Sequence changes in an antibody Fv modelled against small ubiquitin-related modifier

The target is small ubiquitin-related modifier from Lophotrochozoa.

Target sequence (residues cited without a prefix): MTDKETKDVKPNTDHVNLRVSNQDGSSVTFKIKKHASLKKLMNAYCAREGIDMNAVKFRFDGVPLNPEDTAADLNMEDDDTIDVFQNQTGGGLVEAC

Starting Fv (heavy chain H: and light chain L:, each numbered sequentially): VH: QVQLTESGPGLVAPSQSLSITCTVSGFSQLAYGLHWVRQPPGKGLEWLVVIWYKDMDYYNSALKSRLSISKDNSKSQVFLKMNSLQTDDTAMYYCARVGSKNYWGQGTTLTVSS VL: DIELTQSPATLSVTPGDSVSLSCRASQSAFRHAHWYQQKSHESPRLLIKYASQRLSGIPSRFSGSGSGTDFTLSINSVETEDFGMYFCQQRFNAQSTFGGGTKLEIK

A model of the two together, with the target as the first chain:
Amino acid sequence: MTDKETKDVKPNTDHVNLRVSNQDGSSVTFKIKKHASLKKLMNAYCAREGIDMNAVKFRFDGVPLNPEDTAADLNMEDDDTIDVFQNQTGGGLVEAC
Amino acid sequence: QVQLTESGPGLVAPSQSLSITCTVSGFSQLAYGLHWVRQPPGKGLEWLVVIWYKDMDYYNSALKSRLSISKDNSKSQVFLKMNSLQTDDTAMYYCARVGSKNYWGQGTTLTVSS
Amino acid sequence: DIELTQSPATLSVTPGDSVSLSCRASQSAFRHAHWYQQKSHESPRLLIKYASQRLSGIPSRFSGSGSGTDFTLSINSVETEDFGMYFCQQRFNAQSTFGGGTKLEIK
Repeated sequence: MTDKETKDVKPNTDHVNLRVSNQDGSSVTFKIKKHASLKKLMNAYCAREGIDMNAVKFRFDGVPLNPEDTAADLNMEDDDTIDVFQNQTGGGLVEAC
Repeated sequence: QVQLTESGPGLVAPSQSLSITCTVSGFSQLAYGLHWVRQPPGKGLEWLVVIWYKDMDYYNSALKSRLSISKDNSKSQVFLKMNSLQTDDTAMYYCARVGSKNYWGQGTTLTVSS
Repeated sequence: DIELTQSPATLSVTPGDSVSLSCRASQSAFRHAHWYQQKSHESPRLLIKYASQRLSGIPSRFSGSGSGTDFTLSINSVETEDFGMYFCQQRFNAQSTFGGGTKLEIK
């Protein structure tokens, strides 16, 4: 490719790189489509970390995320961080019901 | 080309209520969190409230009993209401998308004085 | 709410000096400290997000560091356009807060 490599330099405006961080400060980066539901990201994170989706909550800027939300809905940008929290810390889940 | 424009009454007497409007232009829907931040003359920034696209509101705890926020998507407007105004509520009031896309209005001055 | 304490309140420097501005949180904000510059008669401008991520177009003389409760904004070789107010903000909780600010002024 020469000076006509416009395809090789086209910005990828359909995608966003997002970090998912736990309370220990560990993070994983995902590249997703801006208009795709965040459910895929949440599922991929939980599978990678070996945790139950039901055992955690996801937040952006302190606001709870729903699986049907999209990065575009929340105007997320490259290298923005989604936080993951255990429903209850201290060695286990709070589970009675 | 998003622009945020605040408008308000300018001068209000103590104990009255404030209503300030943020008008969003160049954007047909409030699809992201919109914040109100104030700055008293010569002082720092004080965060007041956010409203998210699904009407999830979060308030500054010290001011929560006096604040409310609402929106009218058809007019692309967000409204800040503050009750029981006192002289120390005198400030520049900004609406903003506070975050990586850094959209701030020019601000509107509120003076609370008898 | 997480309180942010900025120090010092004022830094008086000569252009070319290097400086560090401190922001301390009352409880962990993890990496959710964001730094703003505000020049006279202007709205705030975001410089650093998530403690250390410089935004595009921000000069490389600005850098951020820290996590948890202690955050630092550093300016290497201050230039004349850098004078003004600097604020830190946390957005770890939905109830965001700003620090009280540091004024960077010419000596």

All structures and binding effects described here are computational predictions, and none is an experimental measurement.

Mutant H:K101N/L:R91N ranks lower than the starting design. In CDR-L3, L:Arg91 forms a salt bridge with Asp61, whereas the neutral L:Asn91 offers only a hydrogen bond. In CDR-H3, H:Asn101 still touches Glu77 but lacks the lysine's backbone hydrogen bond to it and its contact with Asn75. The pose shifts, and new hydrogen bonds elsewhere apparently fail to compensate for removing two positive charges from an acidic interface.

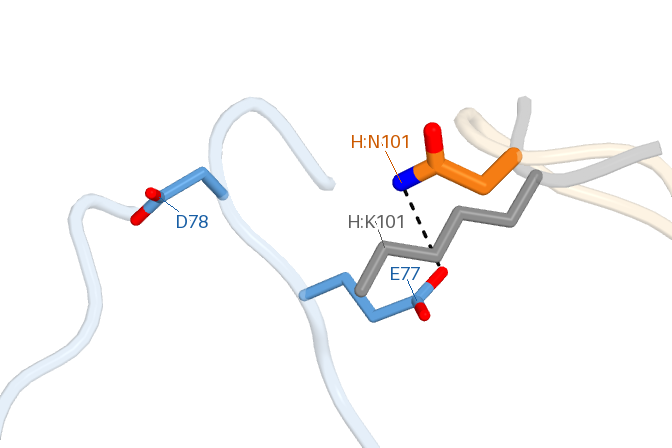
H:K101N near Glu77 and Asp78, with the old binder overlaid on the new pose; in close-ups the old side chain is gray, the new one orange and target residues blue. Throughout, dashed lines are the polar contacts of just the one model drawn; a bond that most other predictions lack is treated as absent in the text.

With H:Y32N/H:G33I/H:K54D, predicted binding is improved over the starting design. In CDR-H1, H:Tyr32 gives up its contact with Leu74, and H:Asn32 hydrogen-bonds to the backbone of Asp73. H:Ile33 now covers Leu74, supplying a hydrophobic side chain where glycine had none. These gains plausibly outweigh the lost Asp69 salt bridge in CDR-H2, where H:Asp54 only grazes Asn66. This mutant becomes the current lead.

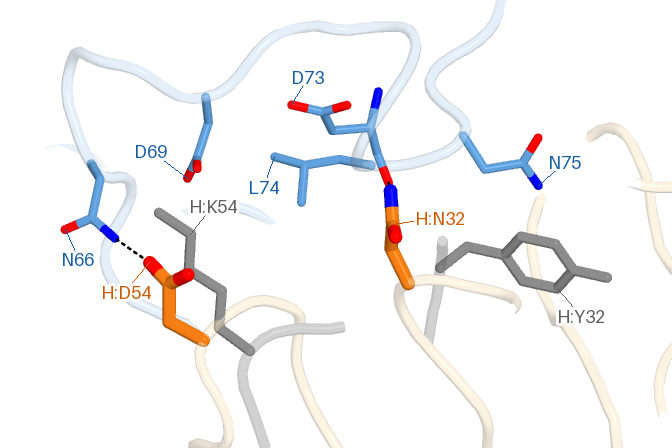
H:Y32N and H:K54D with Asn66, Asp69, Asp73, Leu74 and Asn75.

L:Q53Y/L:R91E is predicted to destabilize the complex strongly, and no reliable model results. In the current lead, L:Gln53 of CDR-L2 hydrogen-bonds to the Asp79 backbone and L:Arg91 pairs with Asp61. Glutamate would turn that attraction into repulsion, a likely contributor.

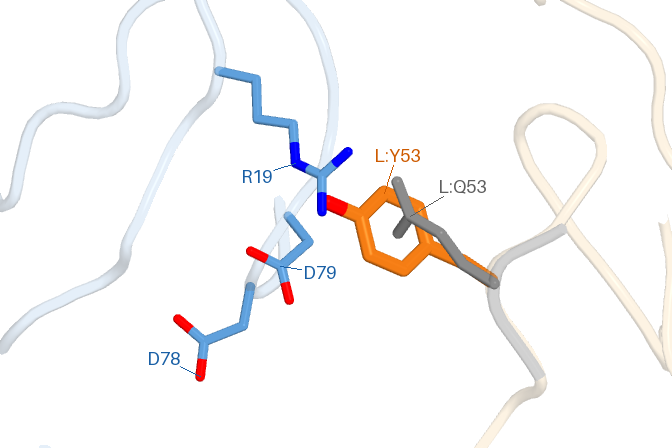
L:Q53Y overlaid on the earlier pose, with Arg19, Asp78 and Asp79.

H:I33M/H:Y58F/L:R91K is inferior by the score. H:Met33 still meets Leu74, H:Phe58 in CDR-H2 still meets Val63, and L:Lys91 keeps the Asp61 salt bridge. The contacts therefore do not explain the decline.

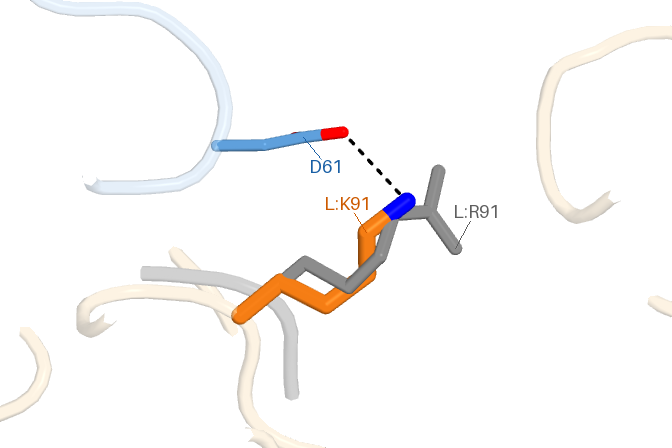
L:R91K beside Asp61.

Predicted binding is sharply reduced for H:K101T/L:Y50L/L:R91G, whose placement on the target is uncertain. In the current lead, H:Lys101 touches Glu77, while L:Tyr50 of CDR-L2 lies against Asp80 and Thr81 and hydrogen-bonds to the Thr81 backbone. Leucine's side chain cannot make that bond, and glycine cannot pair with Asp61, so several anchors are probably lost together.

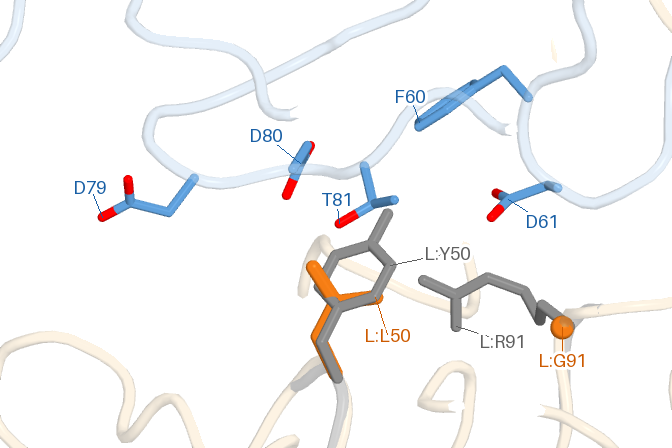
L:Y50L and L:R91G overlaid on the earlier pose, with Phe60, Asp61, Asp79, Asp80 and Thr81.

H:S100T/L:Y50W ranks far lower. In CDR-H3, H:Thr100 trades the serine's hydrogen bond to Asp80 for bonds to Glu77 and the Asp78 backbone. L:Trp50 keeps only the Thr81 contact, without the hydrogen bond, and the neighboring L:Lys49 and L:Gln53 lose their bonds to the target backbone. The larger ring may disturb this closely fitted polar patch.

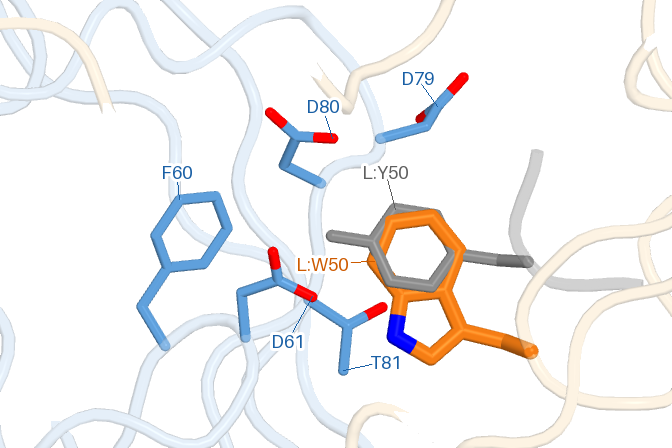
L:Y50W with Phe60, Asp61, Asp79, Asp80 and Thr81.

H:W52Y/L:K49Y is computed to be highly unfavorable and yields no dependable structure. In the current lead, H:Trp52 of CDR-H2 spans Phe60, Val63 and Leu74, and the framework residue L:Lys49 engages the Asp80 carboxylate and the Asp78 backbone. Tyrosine offers less hydrophobic surface at the first site and no charge at the second; either could matter.

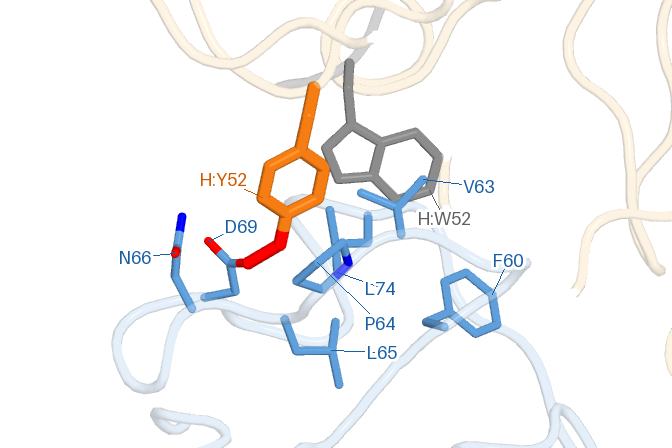
H:W52Y with Phe60, Val63, Pro64, Leu65, Asn66, Asp69 and Leu74.

For H:S100G/L:H32P/L:R91K, predicted binding is greatly reduced, and the pose is unresolved. Glycine removes the hydroxyl that H:Ser100 presents near Asp80. Proline cannot reproduce the hydrogen bond from L:His32 to Asp83 and may distort CDR-L1. Lysine preserves the charge facing Asp61, though its contribution cannot be separated from the others.

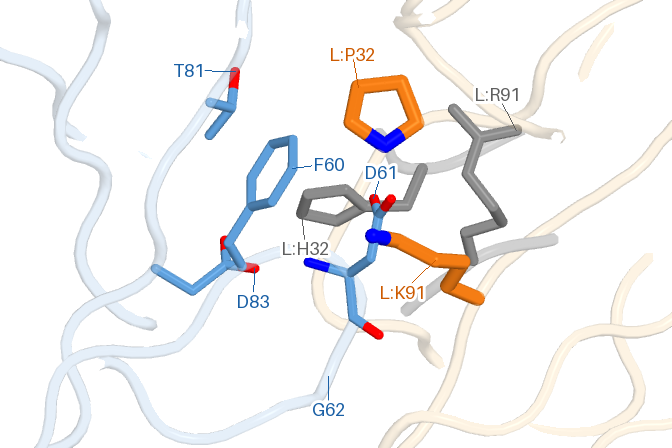
L:R91K and L:H32P overlaid on the earlier pose, with Phe60, Asp61, Gly62, Thr81 and Asp83.

L:K49H/L:Q53K/L:A94I is markedly inferior by the score, again without a trustworthy model. Histidine is shorter than lysine and mostly neutral, so it probably cannot sustain the Asp80 salt bridge. The other changes replace the glutamine bonded to Asp79 and enlarge a CDR-L3 alanine that only brushes Asp61, Gly62 and Val63.

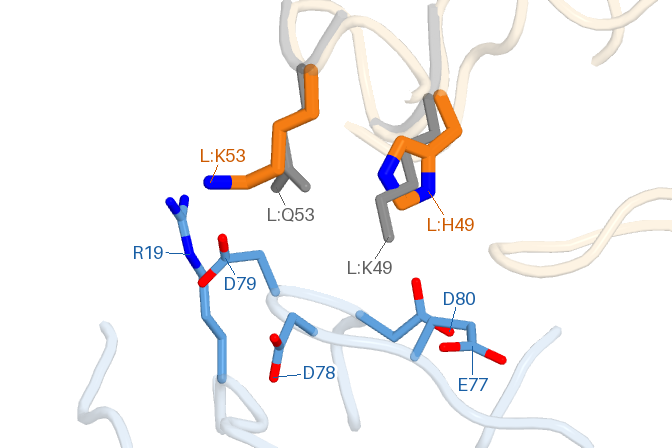
L:Q53K and L:K49H overlaid on the earlier pose, with Arg19, Glu77, Asp78, Asp79 and Asp80.

H:K101M/L:F30N/L:A94Y ranks well below the current lead. L:Tyr94 reaches Arg59 and Pro64, but H:Met101 lets go of Glu77. In CDR-L1, L:Asn30 loses the phenylalanine's contact with Gln23 and only skims Asp83. The added aromatic contact evidently does not offset the other effects.

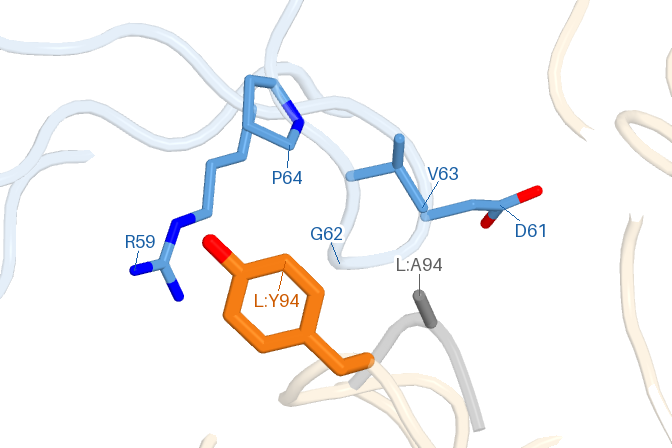
L:A94Y with Arg59, Asp61, Gly62, Val63 and Pro64.

H:Y53F/L:K49E is predicted to be severely destabilizing, and the complex cannot be modelled reliably. H:Tyr53 of CDR-H2, which rests against Leu74 in the current lead, loses only its hydroxyl. The charge reversal is the likelier cause, since it would put a carboxylate where L:Lys49 pairs with Asp80.

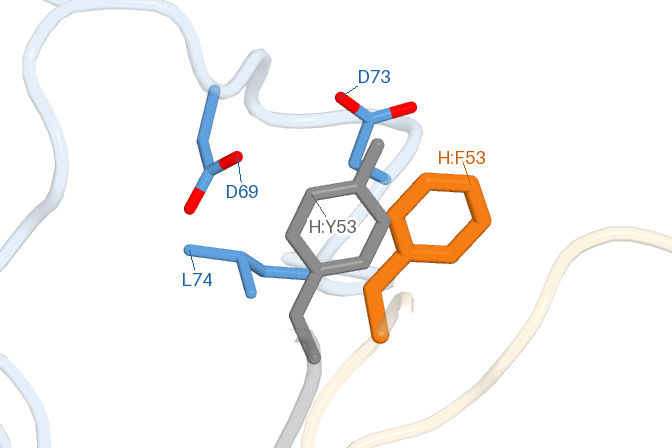
H:Y53F with Asp69, Asp73 and Leu74.

A large reduction in predicted binding follows H:D54Y/H:Y58K/H:K101Q. H:Tyr54 remains peripheral and H:Gln101 keeps the Glu77 contact, but H:Lys58 abandons Val63. H:Trp52 also loses Phe60 and Leu74, suggesting that an aromatic residue at H:58 helps hold the hydrophobic cluster together.

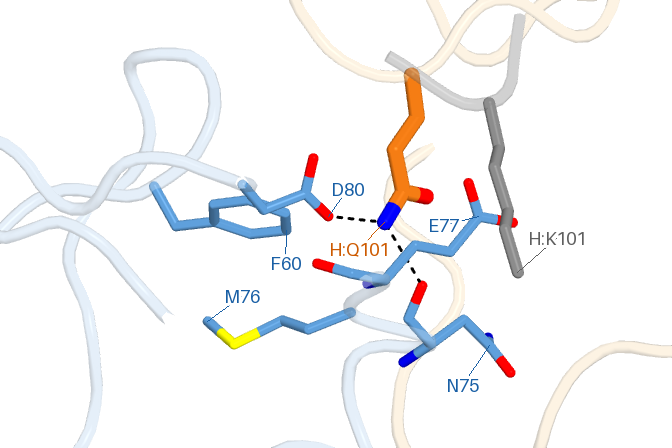
H:K101Q with Phe60, Asn75, Met76, Glu77 and Asp80, the old binder overlaid on the new pose.

H:Y53H/H:K101N is superior by the score. H:His53 retains the tyrosine's Leu74 contact, reaches Asp73 and hydrogen-bonds to Asp69. Where the lysine merely touched Glu77, H:Asn101 hydrogen-bonds to it through both backbone and side chain, and H:Asn32 gains a bond to the Ala72 backbone. Compact donors seem to suit these acidic sites. H:K101N also appeared in the lower-ranking first mutant, so its value may depend on the accompanying residues. The double mutant becomes the current lead.

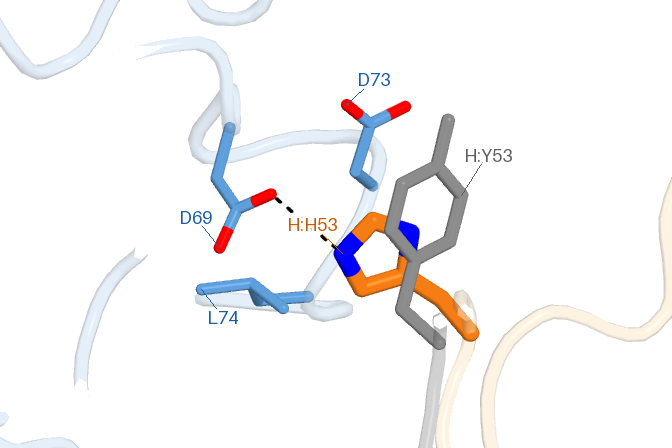
H:Y53H with Asp69, Asp73 and Leu74.

Predicted binding is essentially unchanged by H:R97T/H:S100E. In CDR-H3, H:Thr97 loses the arginine's hydrogen bond to Asn75, while H:Glu100 keeps a backbone bond to Glu77 but brings a like charge close to it. Contacts with Ala72 and Asp73 also thin out. A new bond from the H:Gln29 backbone to Asn75 may partly compensate. The changes are not retained.

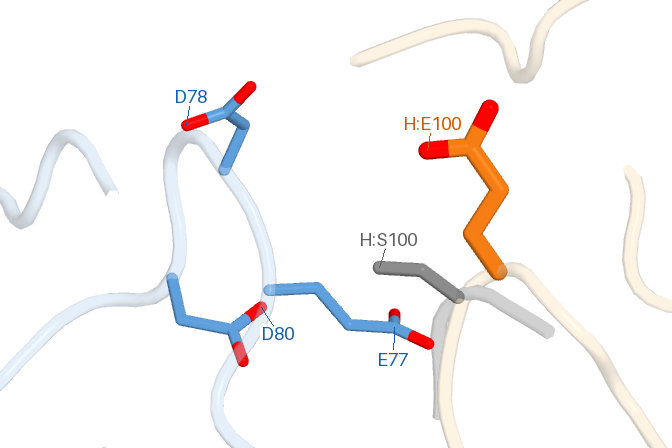
H:S100E with Glu77, Asp78 and Asp80.

H:I33M/H:S100F ranks about level with the current lead and is not adopted. H:Met33 touches Asn75 as well as Leu74, and H:Phe100 lies against Glu77 without the serine's hydrogen bonds. H:Asn32 loses its hold on Ala72 and Asp73. Added packing may balance the lost polar contacts.

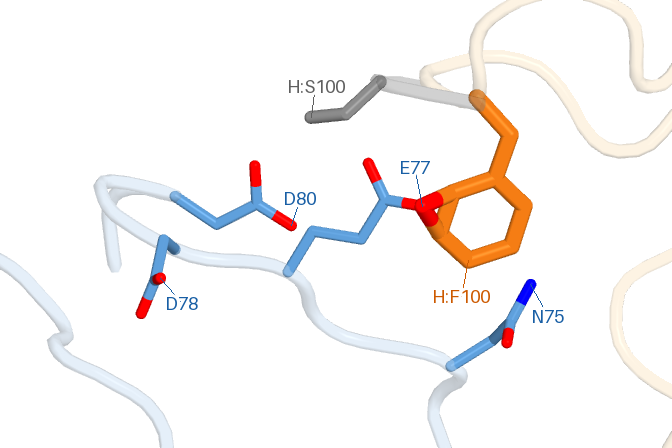
H:S100F with Asn75, Glu77, Asp78 and Asp80.

H:W52T/L:H32T is computed to be unfavorable. Of the tryptophan's three hydrophobic partners, H:Thr52 keeps only Val63, and L:Thr32 loses the histidine's hydrogen bond to Asp83. The pose shifts and H:Ile33 moves onto Phe60 and Val63, perhaps filling some of the vacated space, while H:Asn32 releases Ala72 and Asp73.

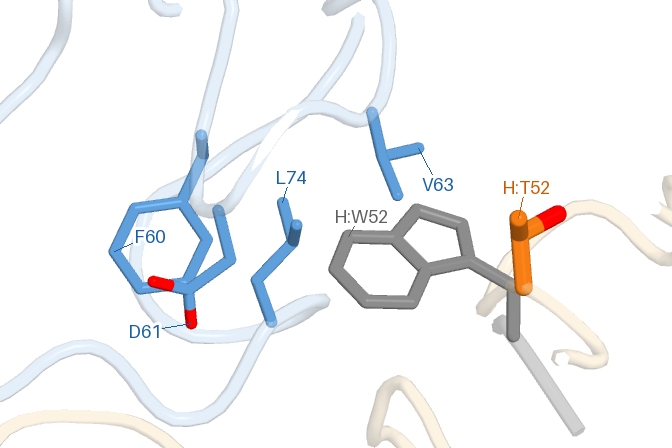
H:W52T with Phe60, Asp61, Val63 and Leu74.

With H:N101Y/L:Y50L, predicted binding is substantially reduced. H:Tyr101 touches Asn75 and still hydrogen-bonds to Glu77, though no longer through its backbone. L:Leu50 makes no persistent contact, forfeiting the tyrosine's hold on Asp80 and Thr81. The pose shifts, and H:Asn32 and H:Ser100 each lose a hydrogen bond. Like the earlier replacements at L:50, this suggests a need for tyrosine there.

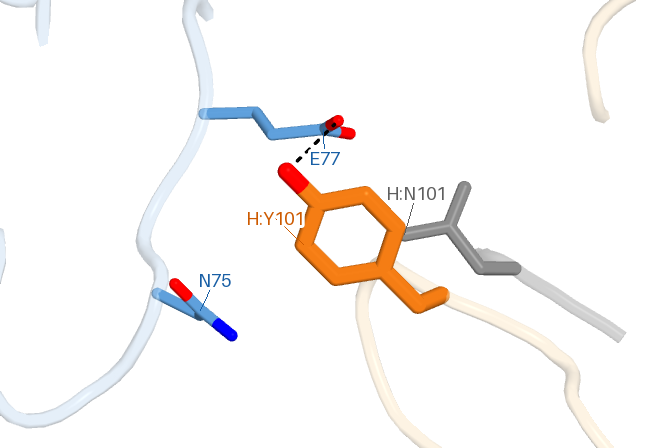
H:N101Y with Asn75 and Glu77, the old binder overlaid on the new pose.

L:R31F/L:Q53E/L:N93D ranks much lower. In CDR-L1, L:Phe31 removes a like-charge approach to Arg19 and touches Ser21 and Thr81, but loses the hydrogen bond to Ser21. L:Glu53 gains a salt bridge with Arg19, yet sits close to the acidic Asp79, to whose backbone glutamine was bonded. L:Asp93 in CDR-L3 stays marginal, near Asp61. The L:Lys49 salt bridge to Asp80 also disappears, so the added negative charge probably costs more than it gains.

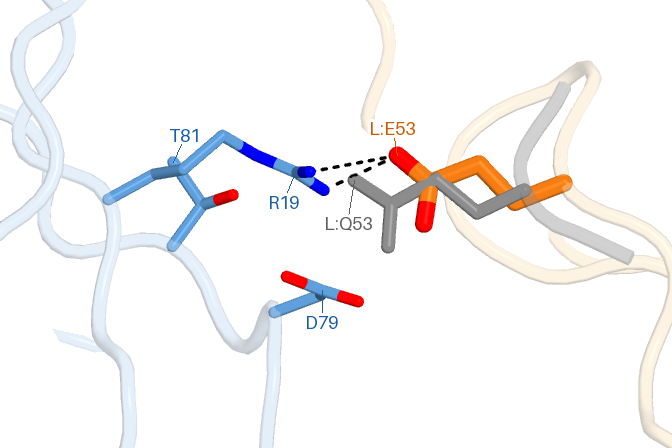
L:Q53E with Arg19, Asp79 and Thr81.

The best design overall carries H:Y32N/H:G33I/H:Y53H/H:K54D/H:K101N and the original light chain. It ranks far higher than the starting design, and its interface is modelled with confidence.

Final sequence: VH: QVQLTESGPGLVAPSQSLSITCTVSGFSQLANILHWVRQPPGKGLEWLVVIWHDDMDYYNSALKSRLSISKDNSKSQVFLKMNSLQTDDTAMYYCARVGSNNYWGQGTTLTVSS VL: DIELTQSPATLSVTPGDSVSLSCRASQSAFRHAHWYQQKSHESPRLLIKYASQRLSGIPSRFSGSGSGTDFTLSINSVETEDFGMYFCQQRFNAQSTFGGGTKLEIK

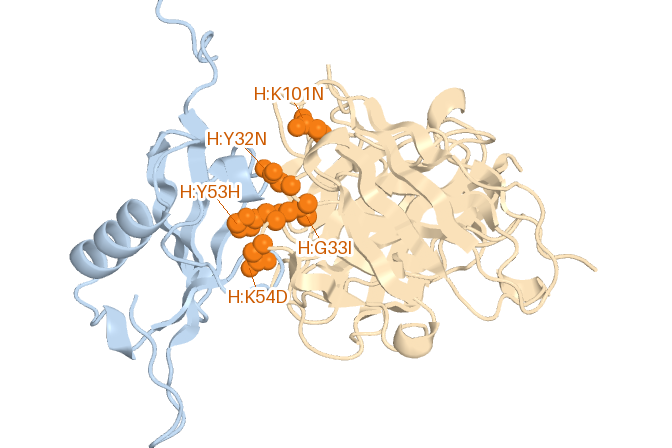
The final complex, with the target pale blue, the binder pale orange and side chains that differ from the start as orange spheres.

The predictions favor a hydrophobic center surrounded by hydrogen-bond donors and well-placed positive charges, although no change was tested alone. The target's Phe60, Val63 and Leu74 are best covered by a large aromatic at H:52, supported by an aromatic at H:58 and an aliphatic side chain at H:33. Compact polar residues suit the rim: H:Asn32 at the Ala72 and Asp73 backbone, H:His53 at Asp69, and H:Asn101 at Glu77. H:97 and H:100 appear more tolerant.

On the light chain, the predictions favor keeping L:Arg91 for Asp61, L:Lys49 for Asp80, L:Tyr50 for Thr81, L:His32 for Asp83 and L:Gln53 for the Asp79 backbone. They argue against acidic residues at L:49, L:53 or L:91, against shrinking H:Trp52, and against trading the light chain's hydrogen bonds for bulk.